Student: One arginine on a target loop sits among several nanobody side chains. The target is a gp53-like domain-containing protein from Phascolarctobacterium faecium.

Target sequence: MVYKQWGYGNSESTQTFPIKFTNSVIGIYGSKRAINYEYTFAATSITNTNFFMSTRNAEGNSRVIACNWLAIGQ

Starting nanobody, numbered sequentially along the chain: QVQLAETGGGLVQPGGARTLSCAASESVLKFFSMGWYRQAPGKPRELVAEITTDGRTVYGDSLKGRFTISRDNAANTVNLQMNNLAPEDTALYYCNAFDLSDDYDTDYWGQGTQVTVSS

Predicted complex (target, then binder):
Amino acid sequence: MVYKQWGYGNSESTQTFPIKFTNSVIGIYGSKRAINYEYTFAATSITNTNFFMSTRNAEGNSRVIACNWLAIGQ
Amino acid sequence: QVQLAETGGGLVQPGGARTLSCAASESVLKFFSMGWYRQAPGKPRELVAEITTDGRTVYGDSLKGRFTISRDNAANTVNLQMNNLAPEDTALYYCNAFDLSDDYDTDYWGQGTQVTVSS
């Protein structure tokens, strides 16, 4: 059974799923609440309970951006 | 259009403390996400601390517990208290304001203030 969870938070920090996934995370998808083209959304350090939400440019420069995210898993 | 002025940098001994201050244009602090970023030579600019428009804070992973960001909207300033400084904290510290009030999401950067922790 595939489950969907979602959230809103500031990037460059850990986001916690409302409910622990019992098997595996299939994917995390997000959009920045900023039109600025320089920084790219990424989800890293993914576990069944949380992930690190990152927005960085091509040089690795960090910028905190509010993002909406959707996680899909089992 | 937004002007940011950093103060408080300089030479400090290991274990020392320092407060950085950033003054911004009067009318913009309420609508901006404000923060401090730093860049050491040869490294990318990294998050030190950010205060969002709703007052929440985000700190860089390597800085837990030593640095504190605060905002004073009446004084139009954002301050960074740095404690227990070490040589790895030597960097150019930039104040930043990120305008979230329109569709353009403009970054405004100060010129930076150097913090040098002597060995």

What surrounds that arginine?

Tutor: It is the target's R63. The binder's E50 and D107 form salt bridges with it, Y37 and N96 hydrogen-bond to it, and F98 lies against it. Nearby, binder D105 holds the backbone of target I35 and N36. Every structure and change in binding here is computed, not measured.

Student: Taking the start as parent, is binding preserved, improved or reduced by D107F?

Tutor: Reduced, in the prediction. This CDR3 aspartate pairs with the target's R63, despite the like charge of target E38 nearby. Phenylalanine cannot make that salt bridge, and the variant has no reliable pose.

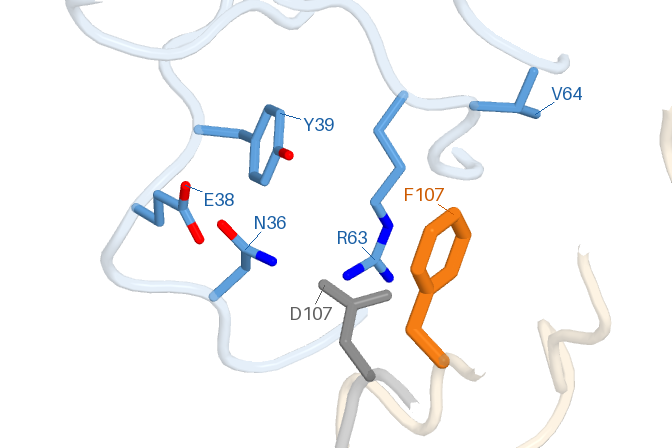
D107F near target E38, Y39 and R63, with the old side chain gray, the new one orange and target residues blue. Dashes in these pictures mark polar contacts in a single prediction; the text goes by what most predictions agree on, which may be fewer bonds.

Student: Are V58H and D105L together favourable?

Tutor: No, they are predicted to be unfavourable. In the parent, CDR2's V58 rests on target N10 and V64, while CDR3's D105 bonds to the target backbone. The variant cannot be placed confidently, and either swap could be responsible.

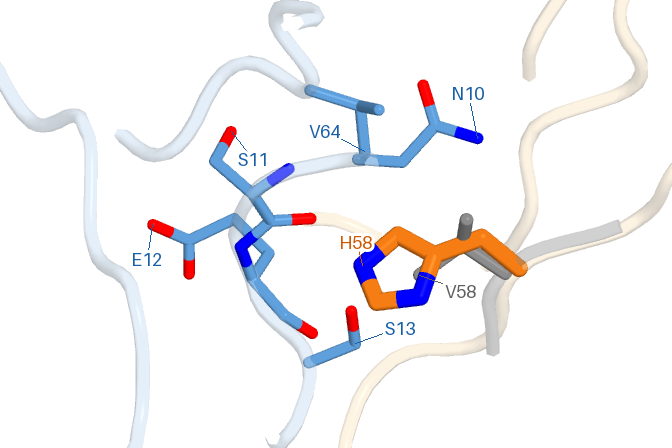
V58H laid onto the parent's pose, near target N10, E12 and V64.

Student: Would E50D make a stronger or weaker binder?

Tutor: Neither; predicted binding is comparable. The shorter acid in CDR2 still pairs with target R63 and touches V64, so either length seems to serve. The parent stays.

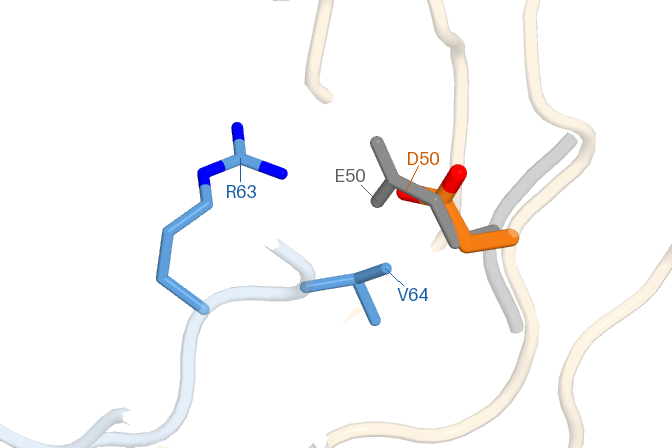
E50D beside target R63 and V64.

Student: Is binding worse or better with F98T?

Tutor: About unchanged, as modelled, so it is not kept. The CDR3 ring covers target A34, N36 and R63, whereas threonine only grazes R63, and the binder's E50 loses its salt bridge. Binder D103 and Y104 gain contacts with target I35, which may compensate.

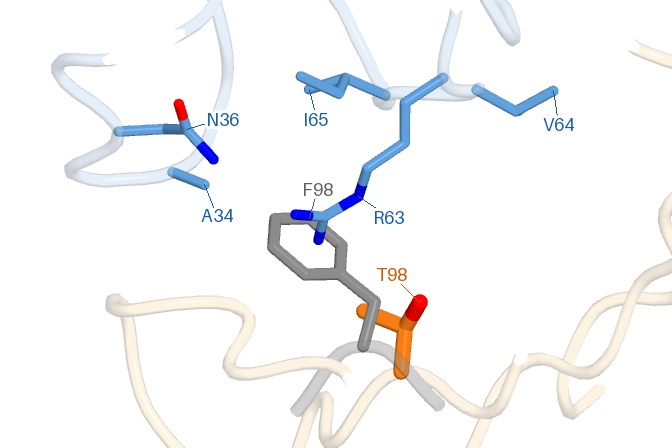
F98T among target A34, N36 and R63.

Student: What does D107L do to binding?

Tutor: It reduces predicted binding. Leucine is closer to aspartate in size than phenylalanine is, yet again no dependable pose emerges. That suggests the missing charge toward target R63 matters.

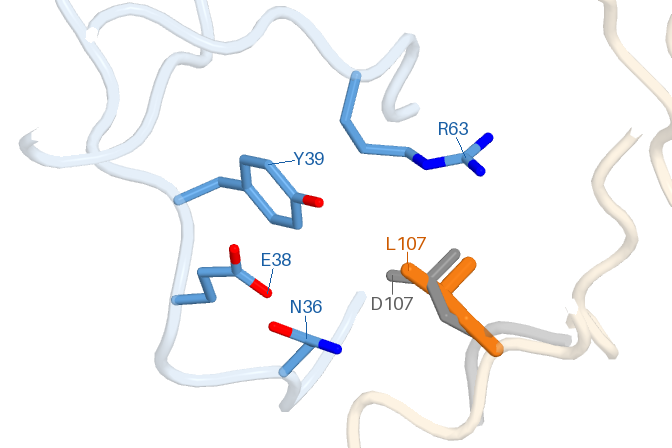
D107L laid onto the parent's pose, near target E38, Y39 and R63.

Student: Is F98L a favourable swap?

Tutor: No, the prediction is unfavourable. Leucine replaces the ring lying over target A34, N36 and R63, and the pose becomes uncertain. The contacts don't explain why threonine is tolerated in this parent and leucine is not.

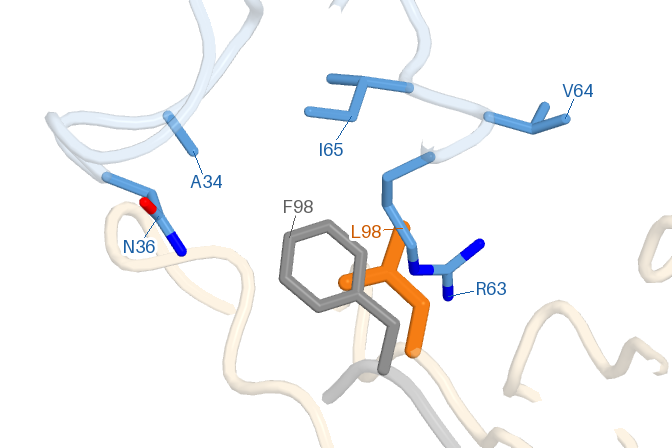
F98L near target A34, N36 and R63.

Student: With E50D and N96S together, is the binder stronger or weaker?

Tutor: Stronger, by prediction, and this becomes the parent. D50 keeps the salt bridge to target R63, and S96 in CDR3 keeps the hydrogen bond. Binder T52, F98 and D107 gain packing on target N10, I65 and Y39 respectively, while binder R45 loses its bond to Y39. Shorter side chains may let the surfaces settle closer. E50D alone is neutral, so the gain comes from N96S or the combination.

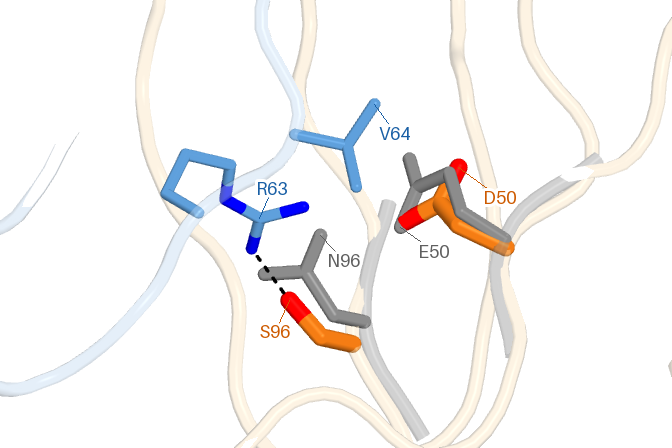
E50D and N96S beside target R63 and V64.

Student: On this new parent, is F98T worse or better?

Tutor: Worse, in the model. The ring now also reaches target I65, and threonine gives up nearly all that packing. The binder's D50 loses its salt bridge and V58 leaves target V64; new backbone bonds elsewhere apparently fall short.

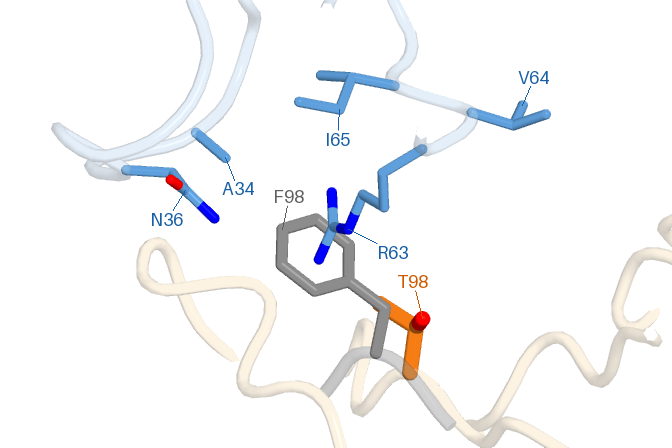
F98T among target A34, N36, R63 and I65.

Student: Does D107E preserve binding?

Tutor: Yes, predicted binding is preserved, and the parent stays. Glutamate keeps the salt bridge to target R63 and the hydrogen bond that aspartate now makes to target Y39. Here charge seems more important than length.

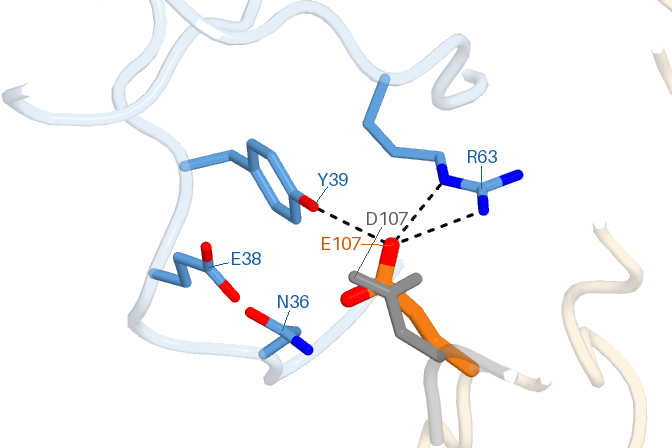
D107E near target E38, Y39 and R63.

Student: Would you call R56D favourable?

Tutor: Yes, it is computed to be favourable, and it is carried forward. Either residue at this CDR2 position only brushes target N10, and binder T52 loses its packing there, so the contacts don't explain the gain. Reversing the charge might help at longer range.

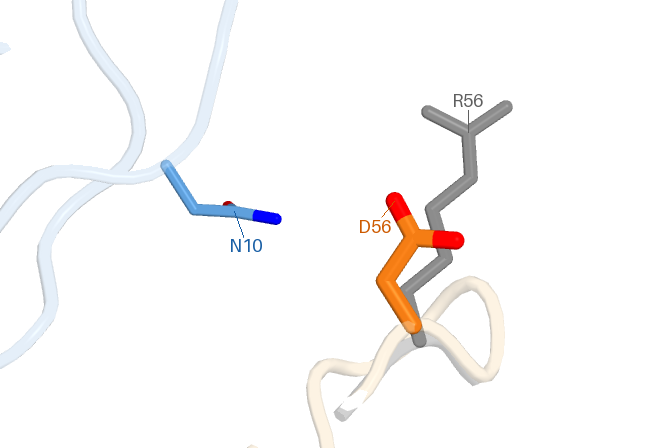
R56D beside target N10.

Student: With D56 in place, does F98T give a stronger or weaker binder?

Tutor: A weaker one is predicted. Threonine hydrogen-bonds to target R63, but the packing on A34, N36 and I65 goes. The binder's S96 also loses its bond to R63, and D105 its bonds to the target backbone. The ring may support its neighbours.

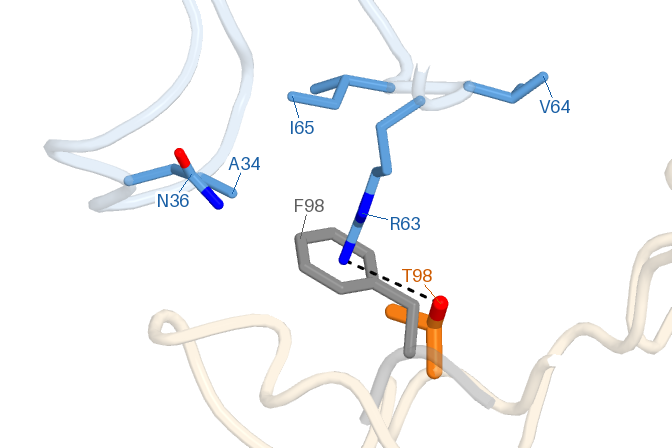
F98T beside target R63, with A34, N36 and I65 nearby.

Student: Is binding worse or better with D105L plus D107E?

Tutor: Worse, as computed. E107 keeps its bonds to target R63 and Y39. L105 still touches target A34 but loses the hydrogen bonds to I35 and N36, and binder F98 slips off A34 and N36. Since D107E alone is neutral on an earlier parent, leucine is the likelier cause.

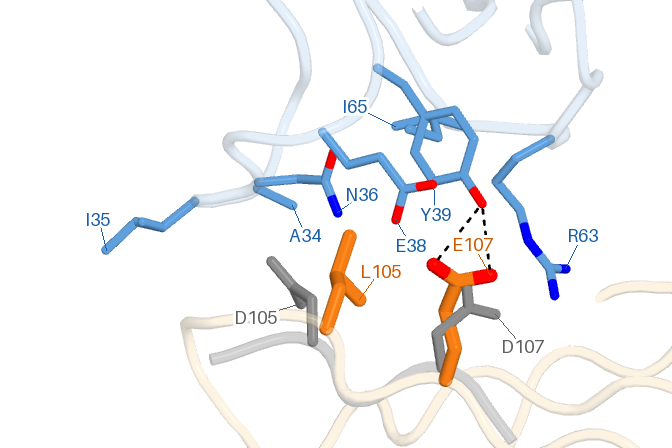
D105L and D107E near target A34, I35, N36, Y39 and R63.

Student: Is binding preserved, improved or reduced by D54S?

Tutor: Preserved, in the prediction. Neither side chain at this CDR2 position makes lasting contact with the target in this round, so there is probably little to lose. The parent keeps D54.

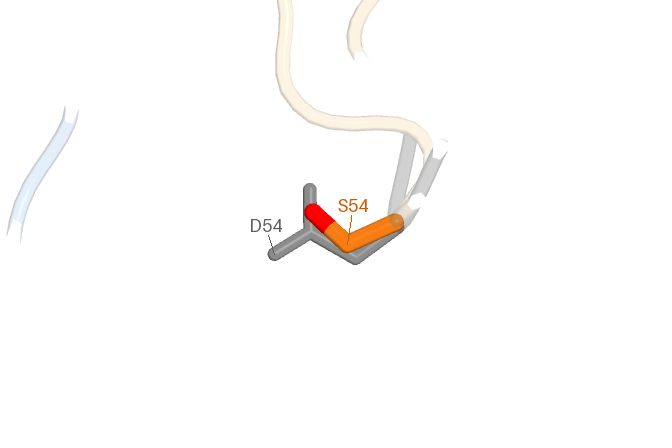
D54S, with no target residue close enough to draw.

Student: Is D103S favourable?

Tutor: It is modelled as neutral, and is not kept. Aspartate and serine both just skim target I35, so this CDR3 charge appears to contribute little.

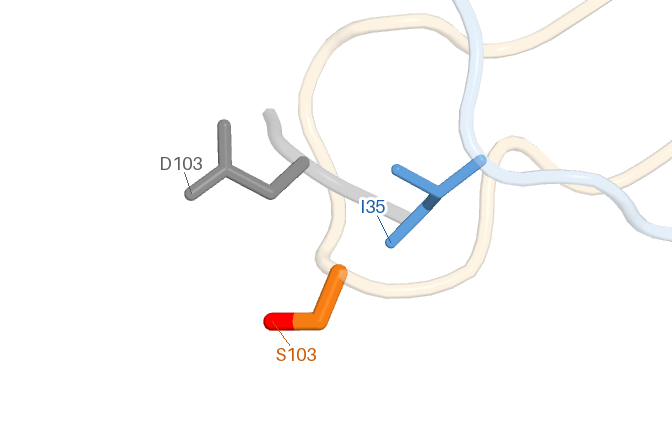
D103S beside target I35.

Student: Stronger or weaker with D107G?

Tutor: Much weaker, by prediction. Glycine has no side chain to bond with target R63 or Y39, and the pose shifts. The binder's D50 loses its salt bridge too, and V58 comes off target V64. The acid at 107 seems to help position the whole nanobody.

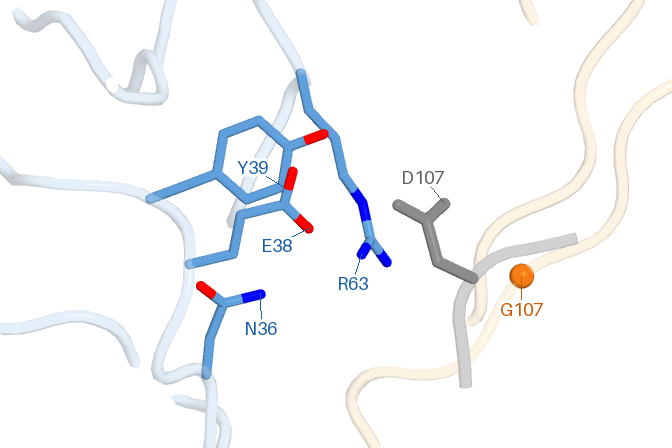
D107G near target E38, Y39 and R63.

Student: Are S96A and D105S together worse or better?

Tutor: Worse, in the model. Alanine lacks the hydroxyl that bonds to target R63, and S105 drops the bonds to target I35 and N36. The binder also loses D50's salt bridge and part of F98's packing. This round cannot divide the blame.

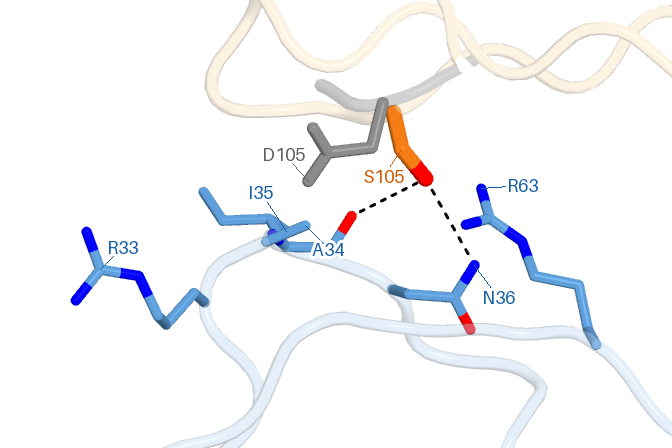
D105S near target A34, I35, N36 and R63.

Student: How does binding respond to D105N?

Tutor: It is predicted to improve, giving a new parent. Asparagine keeps aspartate's contacts with target A34, I35 and N36, and adds packing on N36 and a bond to its backbone. An amide can donate as well as accept hydrogen bonds, which plausibly suits an exposed loop backbone.

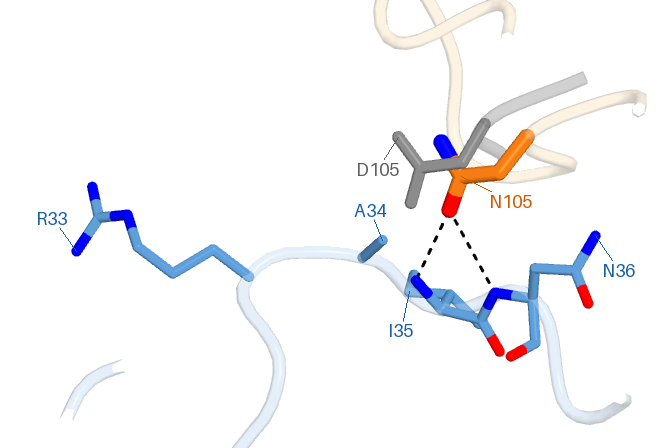
D105N beside target A34, I35 and N36.

Student: Is F98T favourable alongside N105?

Tutor: No, it is predicted to be strongly unfavourable. Threonine trades the ring's broad packing for a hydrogen bond to target R63. Binder S96 loses its own bond there, and N105 stops bonding to the backbone of target I35 and N36. A swap that is neutral at the start can apparently become costly once neighbouring contacts develop.

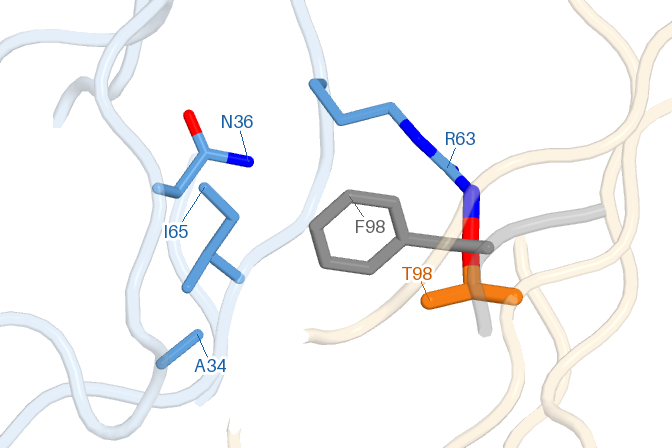
F98T among target A34, N36, R63 and I65.

Student: Do L100V and D107E together make a stronger or weaker binder?

Tutor: Weaker, as computed. CDR3's L100 lightly touches target R33 and A34, while valine makes no consistent contact. E107 retains its bonds to target R63 and Y39, but binder D50 loses its salt bridge. The earlier neutral D107E casts suspicion on L100V, though the parent has changed since and neither swap is isolated here.

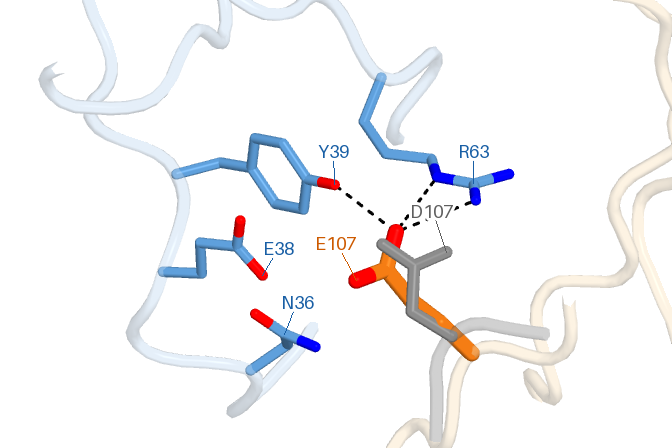
D107E near target E38, Y39 and R63.

Student: Which design comes out best overall?

Tutor: The one carrying E50D, R56D, N96S and D105N. It is predicted to bind far better than the start, with moderate confidence in its interface.

Final sequence: QVQLAETGGGLVQPGGARTLSCAASESVLKFFSMGWYRQAPGKPRELVADITTDGDTVYGDSLKGRFTISRDNAANTVNLQMNNLAPEDTALYYCSAFDLSDDYNTDYWGQGTQVTVSS

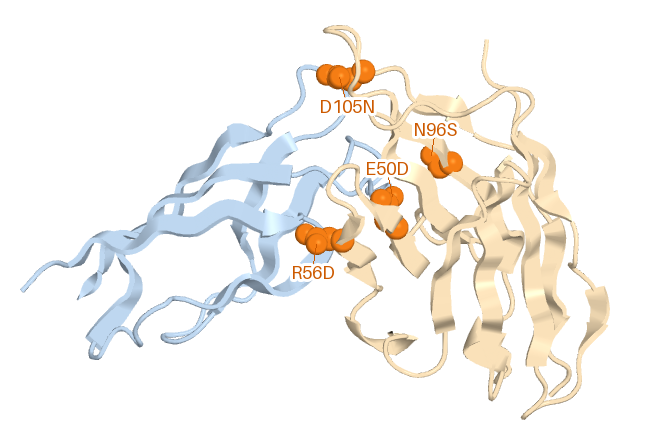
The final complex, target pale blue and binder pale orange, with side chains that differ from the start as orange spheres.

Student: So what does this target want from a binder?

Tutor: The predictions favour surrounding its R63 with acids at binder positions 50 and 107 and a small hydrogen-bonding side chain at 96, with D50 and S96 preferred as a pair. They favour phenylalanine at 98, spread over target A34, N36, R63 and I65, and asparagine at 105 for the backbone of target I35 and N36. Aspartate beats arginine at 56, for unclear reasons, while 54 and 103 tolerate serine.

The rest of the modelled interface comes largely from the binder's framework residues Y37, P44, R45 and L47, plus V58, along target G60 to V64. The predictions argue against hydrophobic residues or glycine at 107 and against replacing the ring at 98. Less certainly, since those swaps come in pairs, they discourage leucine or serine at 105.